Client: The target is a SnoaL-like domain-containing protein from Bacteroidota: MASLYSNPAEFKDPAFGLEAVPQTREEIAAKYQEMGEMFPDIKDEVVNVYPSGANHVVVEFVSSGSAPDGTKWSLPICTIFTVENGLITKDYTYYNNTPEE

The starting nanobody, numbered sequentially rather than by an antibody scheme, is: DVQLVESGGGSVQAGGSLRLSCAASGKSLSTLVVGWFRQAPGKEREGVAAGNWPAGRTYYADSVKGRFTVSLDNAENTVYLQMNSLKPEDTALYYCAATPPYFVNPLLKGFYAYWGQGTQVTVSS

Predicted complex (target, then binder):
């Protein structure tokens, strides 16, 4: 997964605030490893893909998994990827991070 | 792994105040979601207050809004729960918990990976 990204690449993720932050490939790999450990059954289901010009792809998908106590969660997500020279240089993700019961 | 140690519990009269501390080692709390939970005798452990420190957001149960405040002292790697206008129904064993910020409901105990031992708060009428 991290090999798809430039080093560094810029990320936006509501869990970490509103600003883009640079991430090295090592940091990207650590994030995905930690997410996989916390949610072993995590899955993403692509709903729509919208290519936009030469360098952007907008993806709508649904992430789902189980909390450590077995509670199921599901979250619609929109990510805007910027792709340059065959690598993702920006990964801007938007979702409602307000908890649902 | 993250180790959490609560302190600051005790007995107070109704209307009084206490400040609980949750000191951590192993990871910076500024990278985590930190929640406060409480368990009264015969009841389930319930979420009271939480901070998603990476996102800069705080959350409160309706029963404590306006009375309790959660805060982070990053230099001391400690989260505080300031409890004001205490009521007898706030009497409980209070726990600090922490977890990485991925897809977390901050007031639900099941999302938390790391837990402290608890500190007792007793509010007399």
């Amino acid at each position: 997964m991290a090999s798809l990204y430039s080093n560094p690449a810029e990320f936006k993720d509501p869990a970490f605030g509103l600003e883009a932050v640079p991430q090295t490939r090592e940091e990207i790999a650590a994030k995905y490893q930690e997410m996989g450990e916390m949610f072993p059954d995590i899955k993403d289901e692509v709903v729509n893909v919208y290519p936009s010009g030469a360098n952007h792809v907008v993806v709508e998908f649904v992430s789902s998994g189980s909390a450590p106590d077995g509670t199921k969660w599901s979250l619609p997500i929109c990510t805007i990827f910027t792709v340059e020279n065959g690598l993702i240089t920006k990964d801007y993700t938007y979702y409602n991070n307000t908890p649902e019961e | 792994d993250v180790q959490l140690v609560e302190s600051g519990g005790g007995s107070v009269q109704a209307g009084g105040s206490l400040r609980l501390s949750c000191a951590a080692s192993g990871k910076s709390l500024s990278t985590l979601v930190v929640g406060w939970f409480r368990q009264a005798p015969g009841k389930e452990r319930e979420g009271v207050a939480a901070g998603n420190w990476p996102a800069g957001r705080t959350y409160y149960a309706d029963s404590v809004k306006g009375r309790f405040t959660v805060s982070l002292d990053n230099a001391e790697n400690t989260v505080y729960l300031q409890m004001n206008s205490l009521k007898p129904e706030d009497t409980a064993l209070y726990y600090c918990a922490a977890t990485p910020p991925y897809f977390v409901n901050p007031l639900l105990k099941g999302f938390y990976a790391y837990w402290g031992q608890g500190t007792q708060v007793t509010v007399s009428s």

Consultant: Every structure and outcome here is a computed prediction, with no binding measured.

Client: The first step is F103E. What does the binder's Phe103 touch?

Consultant: It sits in CDR3, against target Met35, Phe39, Trp73, Leu75 and Ile77. The mutant ranks lower and has no reliable pose. Burying a carboxylate among these oily side chains is probably costly.

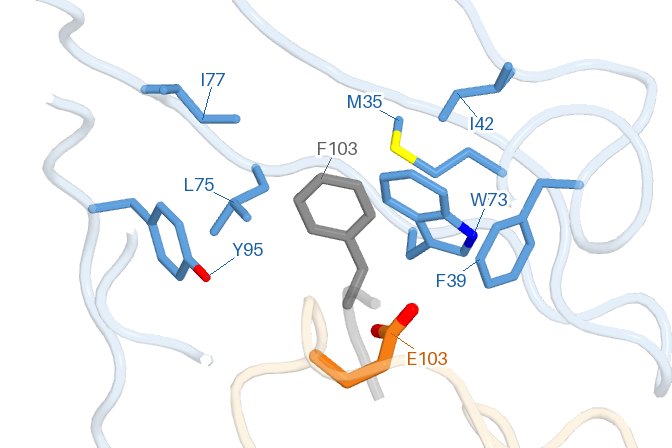
F103E near target Met35, Phe39 and Trp73, with the old side chain gray, the new one orange and target residues blue. Each close-up shows one of several predicted models, with close polar atoms joined by dashes; the text counts only contacts that most of the models share.

Client: What about Y59W+Y102W+P106M+G110D?

Consultant: Tyr59 in CDR2 grazes target Asn97 and Pro99. In CDR3, Tyr102 meets target Phe16, Lys31, Glu34 and Met35, Pro106 rests on target Pro99, and Gly110 pairs backbones with target Asp69. The ranking hardly moves, so the working design stays. Trp102 keeps tyrosine's hydrogen bond to target Glu34, while Trp59 and Asp110 bond to target Glu101 and Thr71 respectively. Repulsion between Asp110 and target Asp69 may offset those gains.

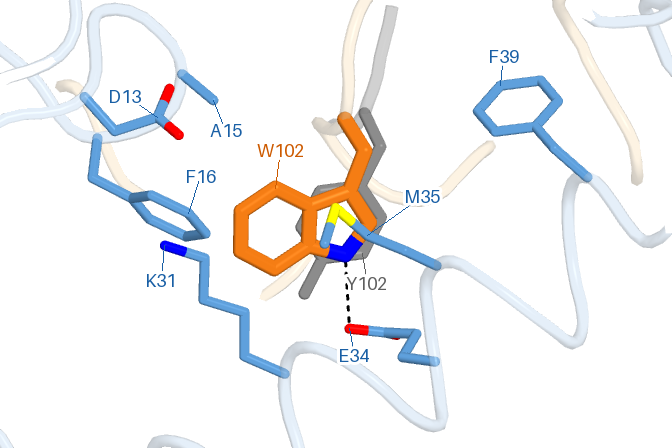
Y102W beside target Phe16, Lys31, Glu34 and Met35.

Client: And K27S+A55T+Y102V+P106V?

Consultant: Besides Tyr102 and Pro106, this changes Lys27 in CDR1, salt-bridged to target Glu34, and Ala55 in CDR2, which brushes the target around Phe16. It comes out behind in the prediction, its placement uncertain. Losing the charge pair or the aromatic ring could be responsible.

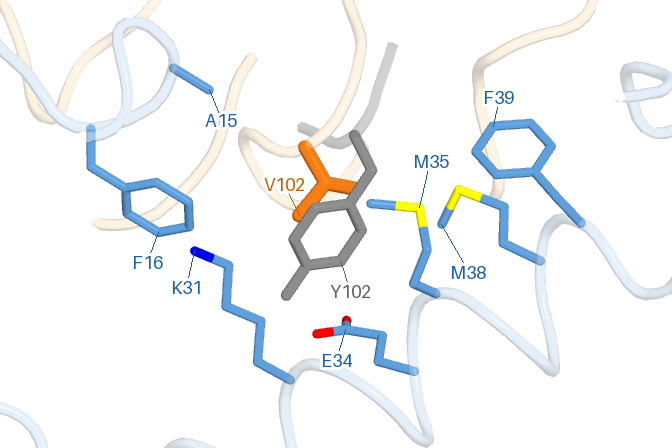
Y102V near target Phe16, Glu34 and Met35.

Client: How does P100F+F111P fare?

Consultant: In CDR3, Pro100 lies against target Glu34 and Met38, and Phe111 against target Ala67. Predicted affinity decreases, and no dependable pose emerges. Removing one proline and adding another may reshape the loop.

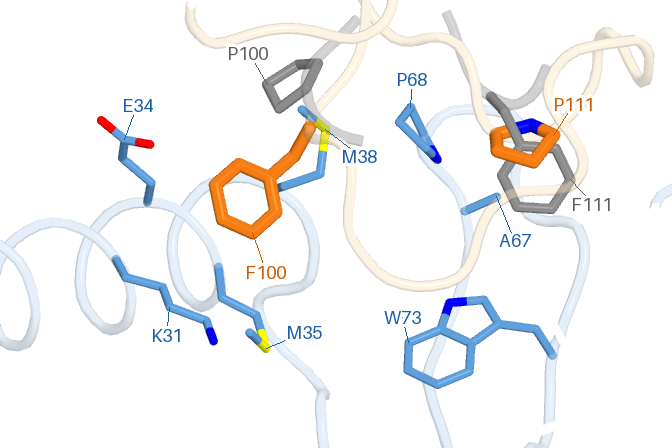
P100F+F111P with target Glu34, Met38 and Ala67.

Client: What happens with K27G+Y102K+N105D+G110P?

Consultant: Asn105 in CDR3 touches target Pro99, and the others hold the contacts already described. The variant is inferior by the score, with no settled pose. It removes the salt bridge, the ring and the backbone NH at 110 together, so the cause is unclear.

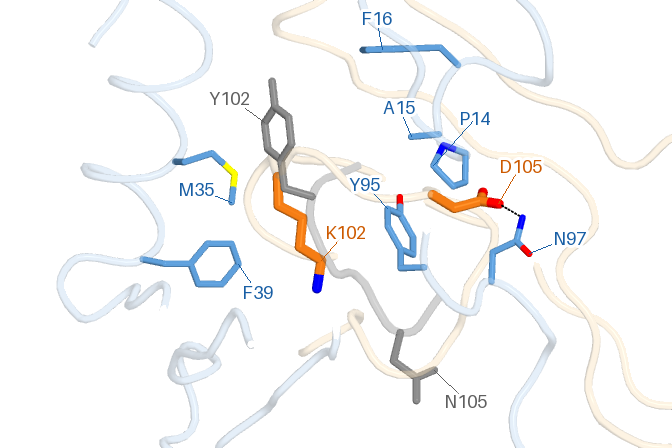
Y102K+N105D near target Phe16, Met35 and Asn97.

Client: And N105A alone?

Consultant: That trims the side chain lying on target Pro99. It ranks about level and is not kept. Alanine only skims that proline, suggesting the contact matters little in this pose.

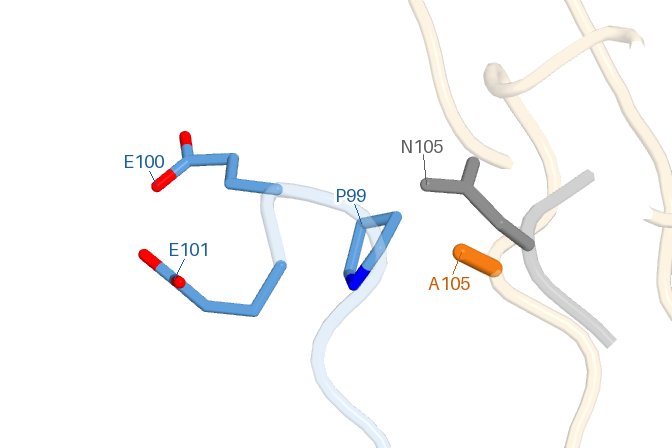
N105A beside target Pro99, Glu100 and Glu101.

Client: What does P101M+G110R do?

Consultant: Pro101 in CDR3 leans on target Phe16, and Gly110 has its backbone bond to target Asp69. The pair ranks higher and becomes the working design. The pose shifts: Met101 reaches target Phe39 and Trp73, while Arg110 hydrogen-bonds to target Thr71 and the backbone of Lys72. Tyr102 gives up its bond to target Glu34. The longer side chains plausibly supply both nonpolar packing and a polar anchor.

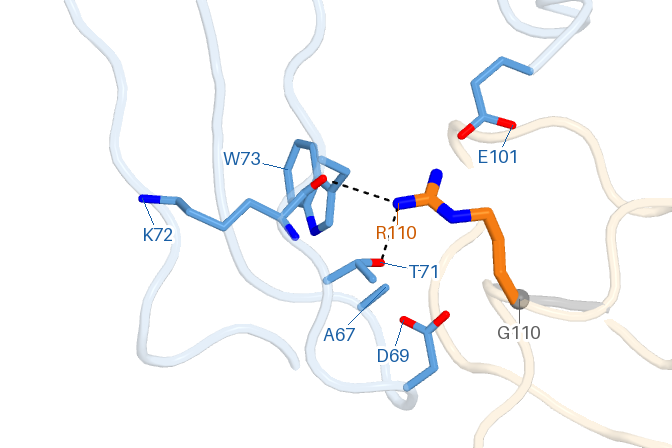
G110R near target Asp69, Thr71 and Lys72, with the old binder laid onto the new pose.

Client: What about R57Y?

Consultant: Arg57 in CDR2 hydrogen-bonds to the backbone of target Pro14. Predicted affinity is essentially unchanged, and arginine stays. Tyrosine lies against target Gly17 instead, perhaps an even trade.

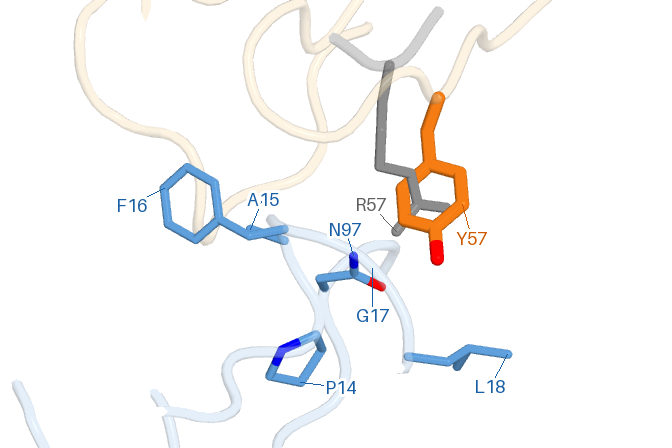
R57Y beside target Pro14 and Gly17.

Client: And R57V+P100L?

Consultant: This replaces that same arginine, plus Pro100 on target Met38. It comes out far behind in the prediction, lacking a credible pose. Since tyrosine is tolerated at 57, suspicion falls on losing proline's rigidity, though valine is not cleared.

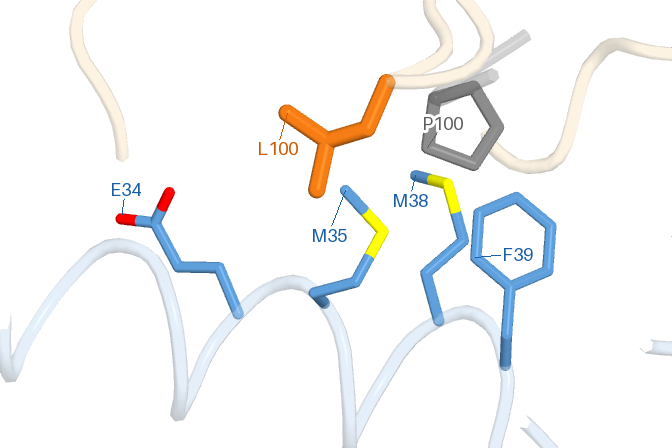
P100L near target Met38 and Phe39.

Client: How about P54L+Y102S+N105T+A113Q?

Consultant: Pro54 in CDR2 grazes target Phe16, and Tyr102 now contacts target Ala15, Phe16 and Met35. Asn105 lies along target Asn97 to Pro99, hydrogen-bonding to their backbone, and Ala113 in CDR3 meets target Pro68. Predicted affinity decreases sharply, and the placement is unreliable. Losing the ring at 102 is one candidate among several.

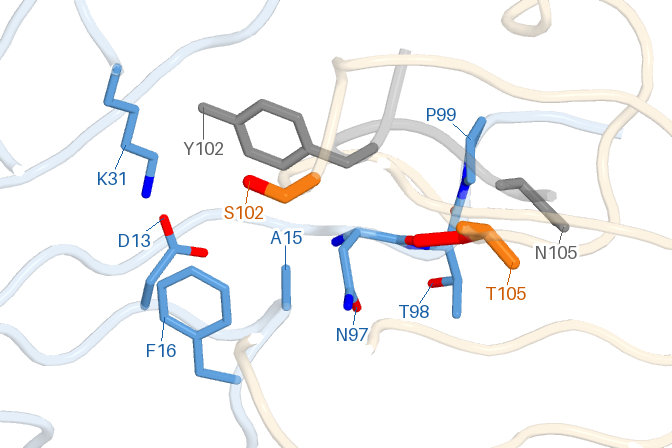
Y102S+N105T with target Ala15, Phe16, Asn97 and Pro99.

Client: What comes of Y59G+L108F?

Consultant: Tyr59 lightly touches target Ala15 and Asn97, and Leu108 in CDR3 rests on target Glu101. This ranks lower. Gly59 makes no lasting contact, Phe108 meets target Glu100, and Asn105 loses its hold on target Pro99, which may explain the drop.

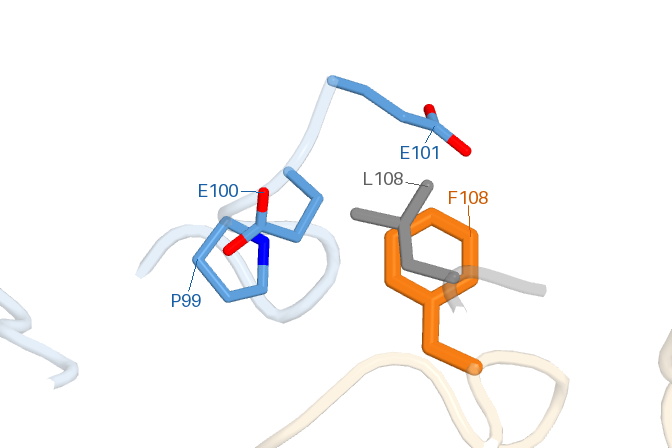
L108F near target Pro99, Glu100 and Glu101.

Client: And N105Q?

Consultant: It lengthens the asparagine lying along target Asn97 to Pro99. The result is inferior by the score. Glutamine keeps the backbone pairing with target Asn97 but loses the contact with Thr98 and the hydrogen bond to Pro99, so its amide may reach too far.

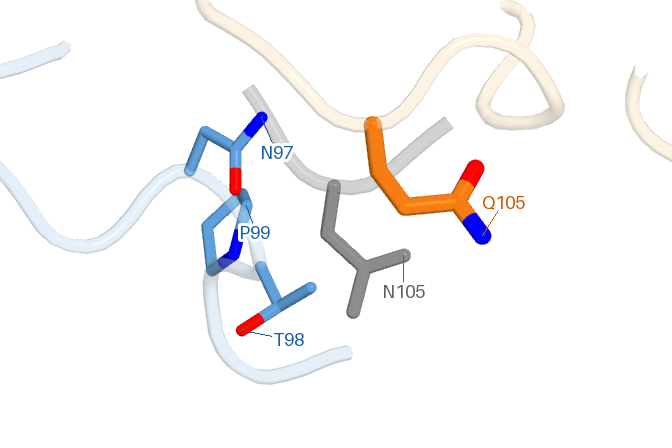
N105Q beside target Asn97, Thr98 and Pro99.

Client: What if they come together as A55P+N105Q?

Consultant: That also replaces Ala55, now against target Phe16. The combination roughly ties with the working design and is not adopted. Gln105 retains just its packing on target Pro99, but Pro55 reaches target Val21, Lys27 forms a salt bridge with target Glu37, and Tyr114 meets target Met38. These may compensate for the glutamine.

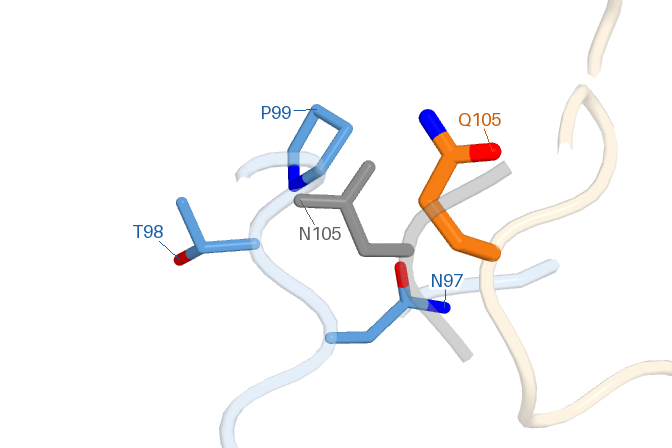
N105Q with target Asn97, Thr98 and Pro99.

Client: What about V104I+R110S?

Consultant: Val104 in CDR3 brushes target Asn97, and Arg110 bonds to target Thr71 and Lys72. The variant ranks far lower, with no trustworthy pose. Serine is probably too short for arginine's bonds, although isoleucine may contribute.

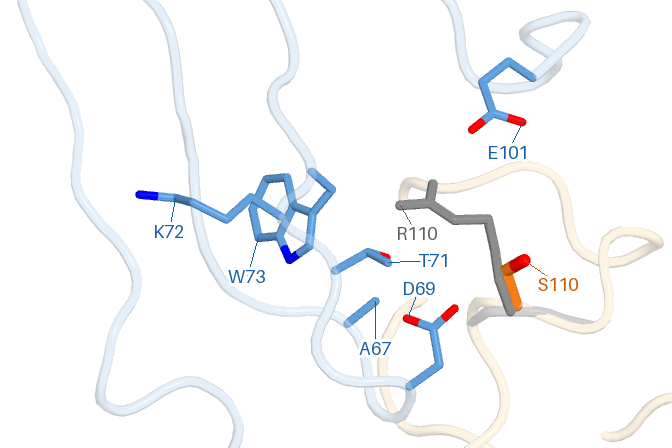
R110S near target Thr71 and Lys72, with the variant laid onto the earlier pose.

Client: And R110G by itself?

Consultant: It removes the same bonding side chain and restores the starting residue. Predicted affinity decreases steeply, and the pose becomes uncertain. With Met101 present, the design appears to depend on arginine's hydrogen bonds.

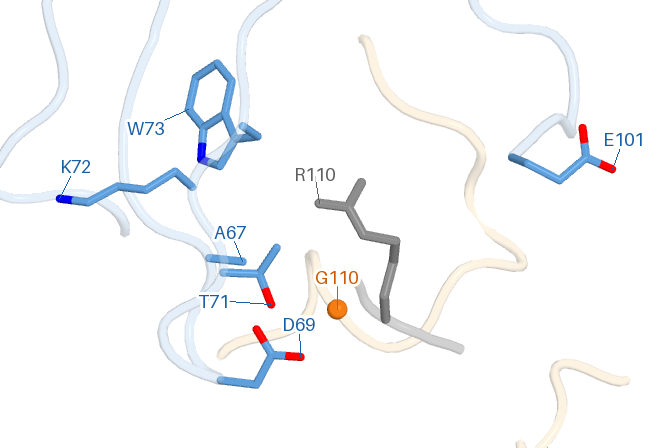
R110G beside target Thr71, Lys72 and Trp73.

Client: How does F103W do?

Consultant: Phe103 now sits among target Phe39, Trp73, Leu75 and Tyr95. Tryptophan comes out ahead in the prediction and joins the working design. It keeps those neighbors and adds target Met35 and Ile42, although Asn105 slips off target Pro99. The larger ring likely fills the hydrophobic pocket that disfavors glutamate.

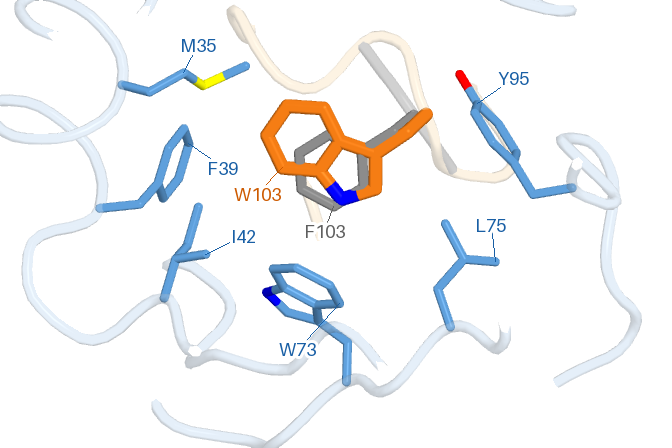
F103W among target Met35, Phe39, Ile42, Trp73, Leu75 and Tyr95.

Client: What about N52L+A55W+P106T+A113L?

Consultant: Asn52 in CDR2 skims target Ala15 and Phe16, Ala55 touches target Phe16, Pro106 has no stable partner, and Ala113 meets target Pro68. The set is superior by the score and is carried forward. Leu52 and Trp55 cover target Ala15, with Trp55 also on Phe16, which Tyr102 leaves. Leu113 stays on target Pro68, and Thr106 remains unengaged. Broader nonpolar coverage probably helps, but no single mutation can be credited.

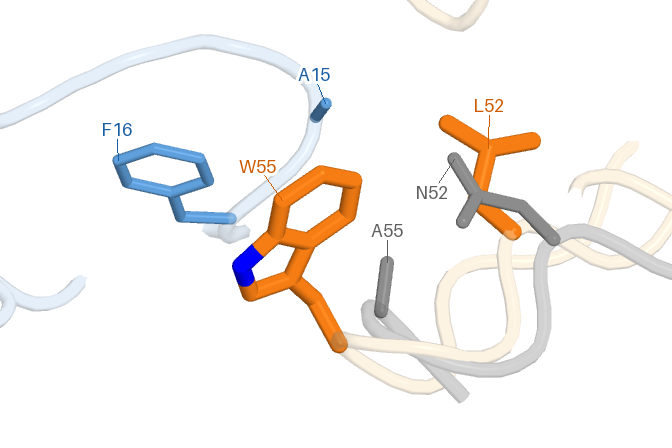
N52L+A55W beside target Ala15 and Phe16.

Client: And V33A+W55A+M101P+R110G?

Consultant: Val33 in CDR1 has no regular target contact. Trp55 covers target Ala15 and Phe16, Met101 meets target Phe39, Pro68 and Trp73, and Arg110 bonds to target Thr71 and Lys72. This ranks much lower. The pose shifts, with Ala55 and Pro101 on target Phe16 and Gly110 merely grazing target Asp69. Losing the larger side chains' packing and hydrogen bonds is the likely reason.

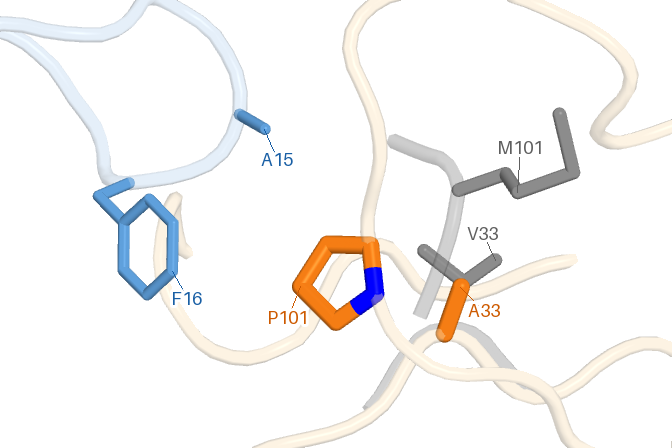
V33A+M101P near target Ala15 and Phe16, with the old binder laid onto the new pose.

Client: Which design is best overall?

Consultant: The one carrying N52L+A55W+P101M+F103W+P106T+G110R+A113L. It ranks far higher than the start, though its predicted interface is only moderately confident: DVQLVESGGGSVQAGGSLRLSCAASGKSLSTLVVGWFRQAPGKEREGVAAGLWPWGRTYYADSVKGRFTVSLDNAENTVYLQMNSLKPEDTALYYCAATPMYWVNTLLKRFYLYWGQGTQVTVSS

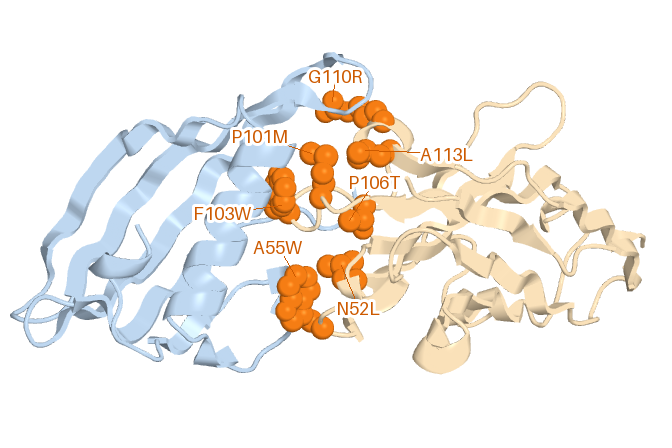
The final complex, with the target pale blue, the binder pale orange and side chains that differ from the start as orange spheres.

Client: So what does this target want from a binder?

Consultant: The predictions favor a large aromatic at binder position 103, with tryptophan filling the pocket around target Met35, Phe39, Trp73 and Leu75. They favor methionine at 101 against target Phe39 and Trp73, together with arginine at 110 bonding to target Thr71 and Lys72. Support is less direct for nonpolar residues at 52 and 55 over target Ala15 and Phe16, and at 113 on target Pro68, because those arrive as a group.

They argue against a negative charge at 103, a short residue at 110 alongside Met101, and glutamine at 105 on its own. Keeping Pro100 and an aromatic at 102 also looks prudent, although the variants that lose them all carry other mutations.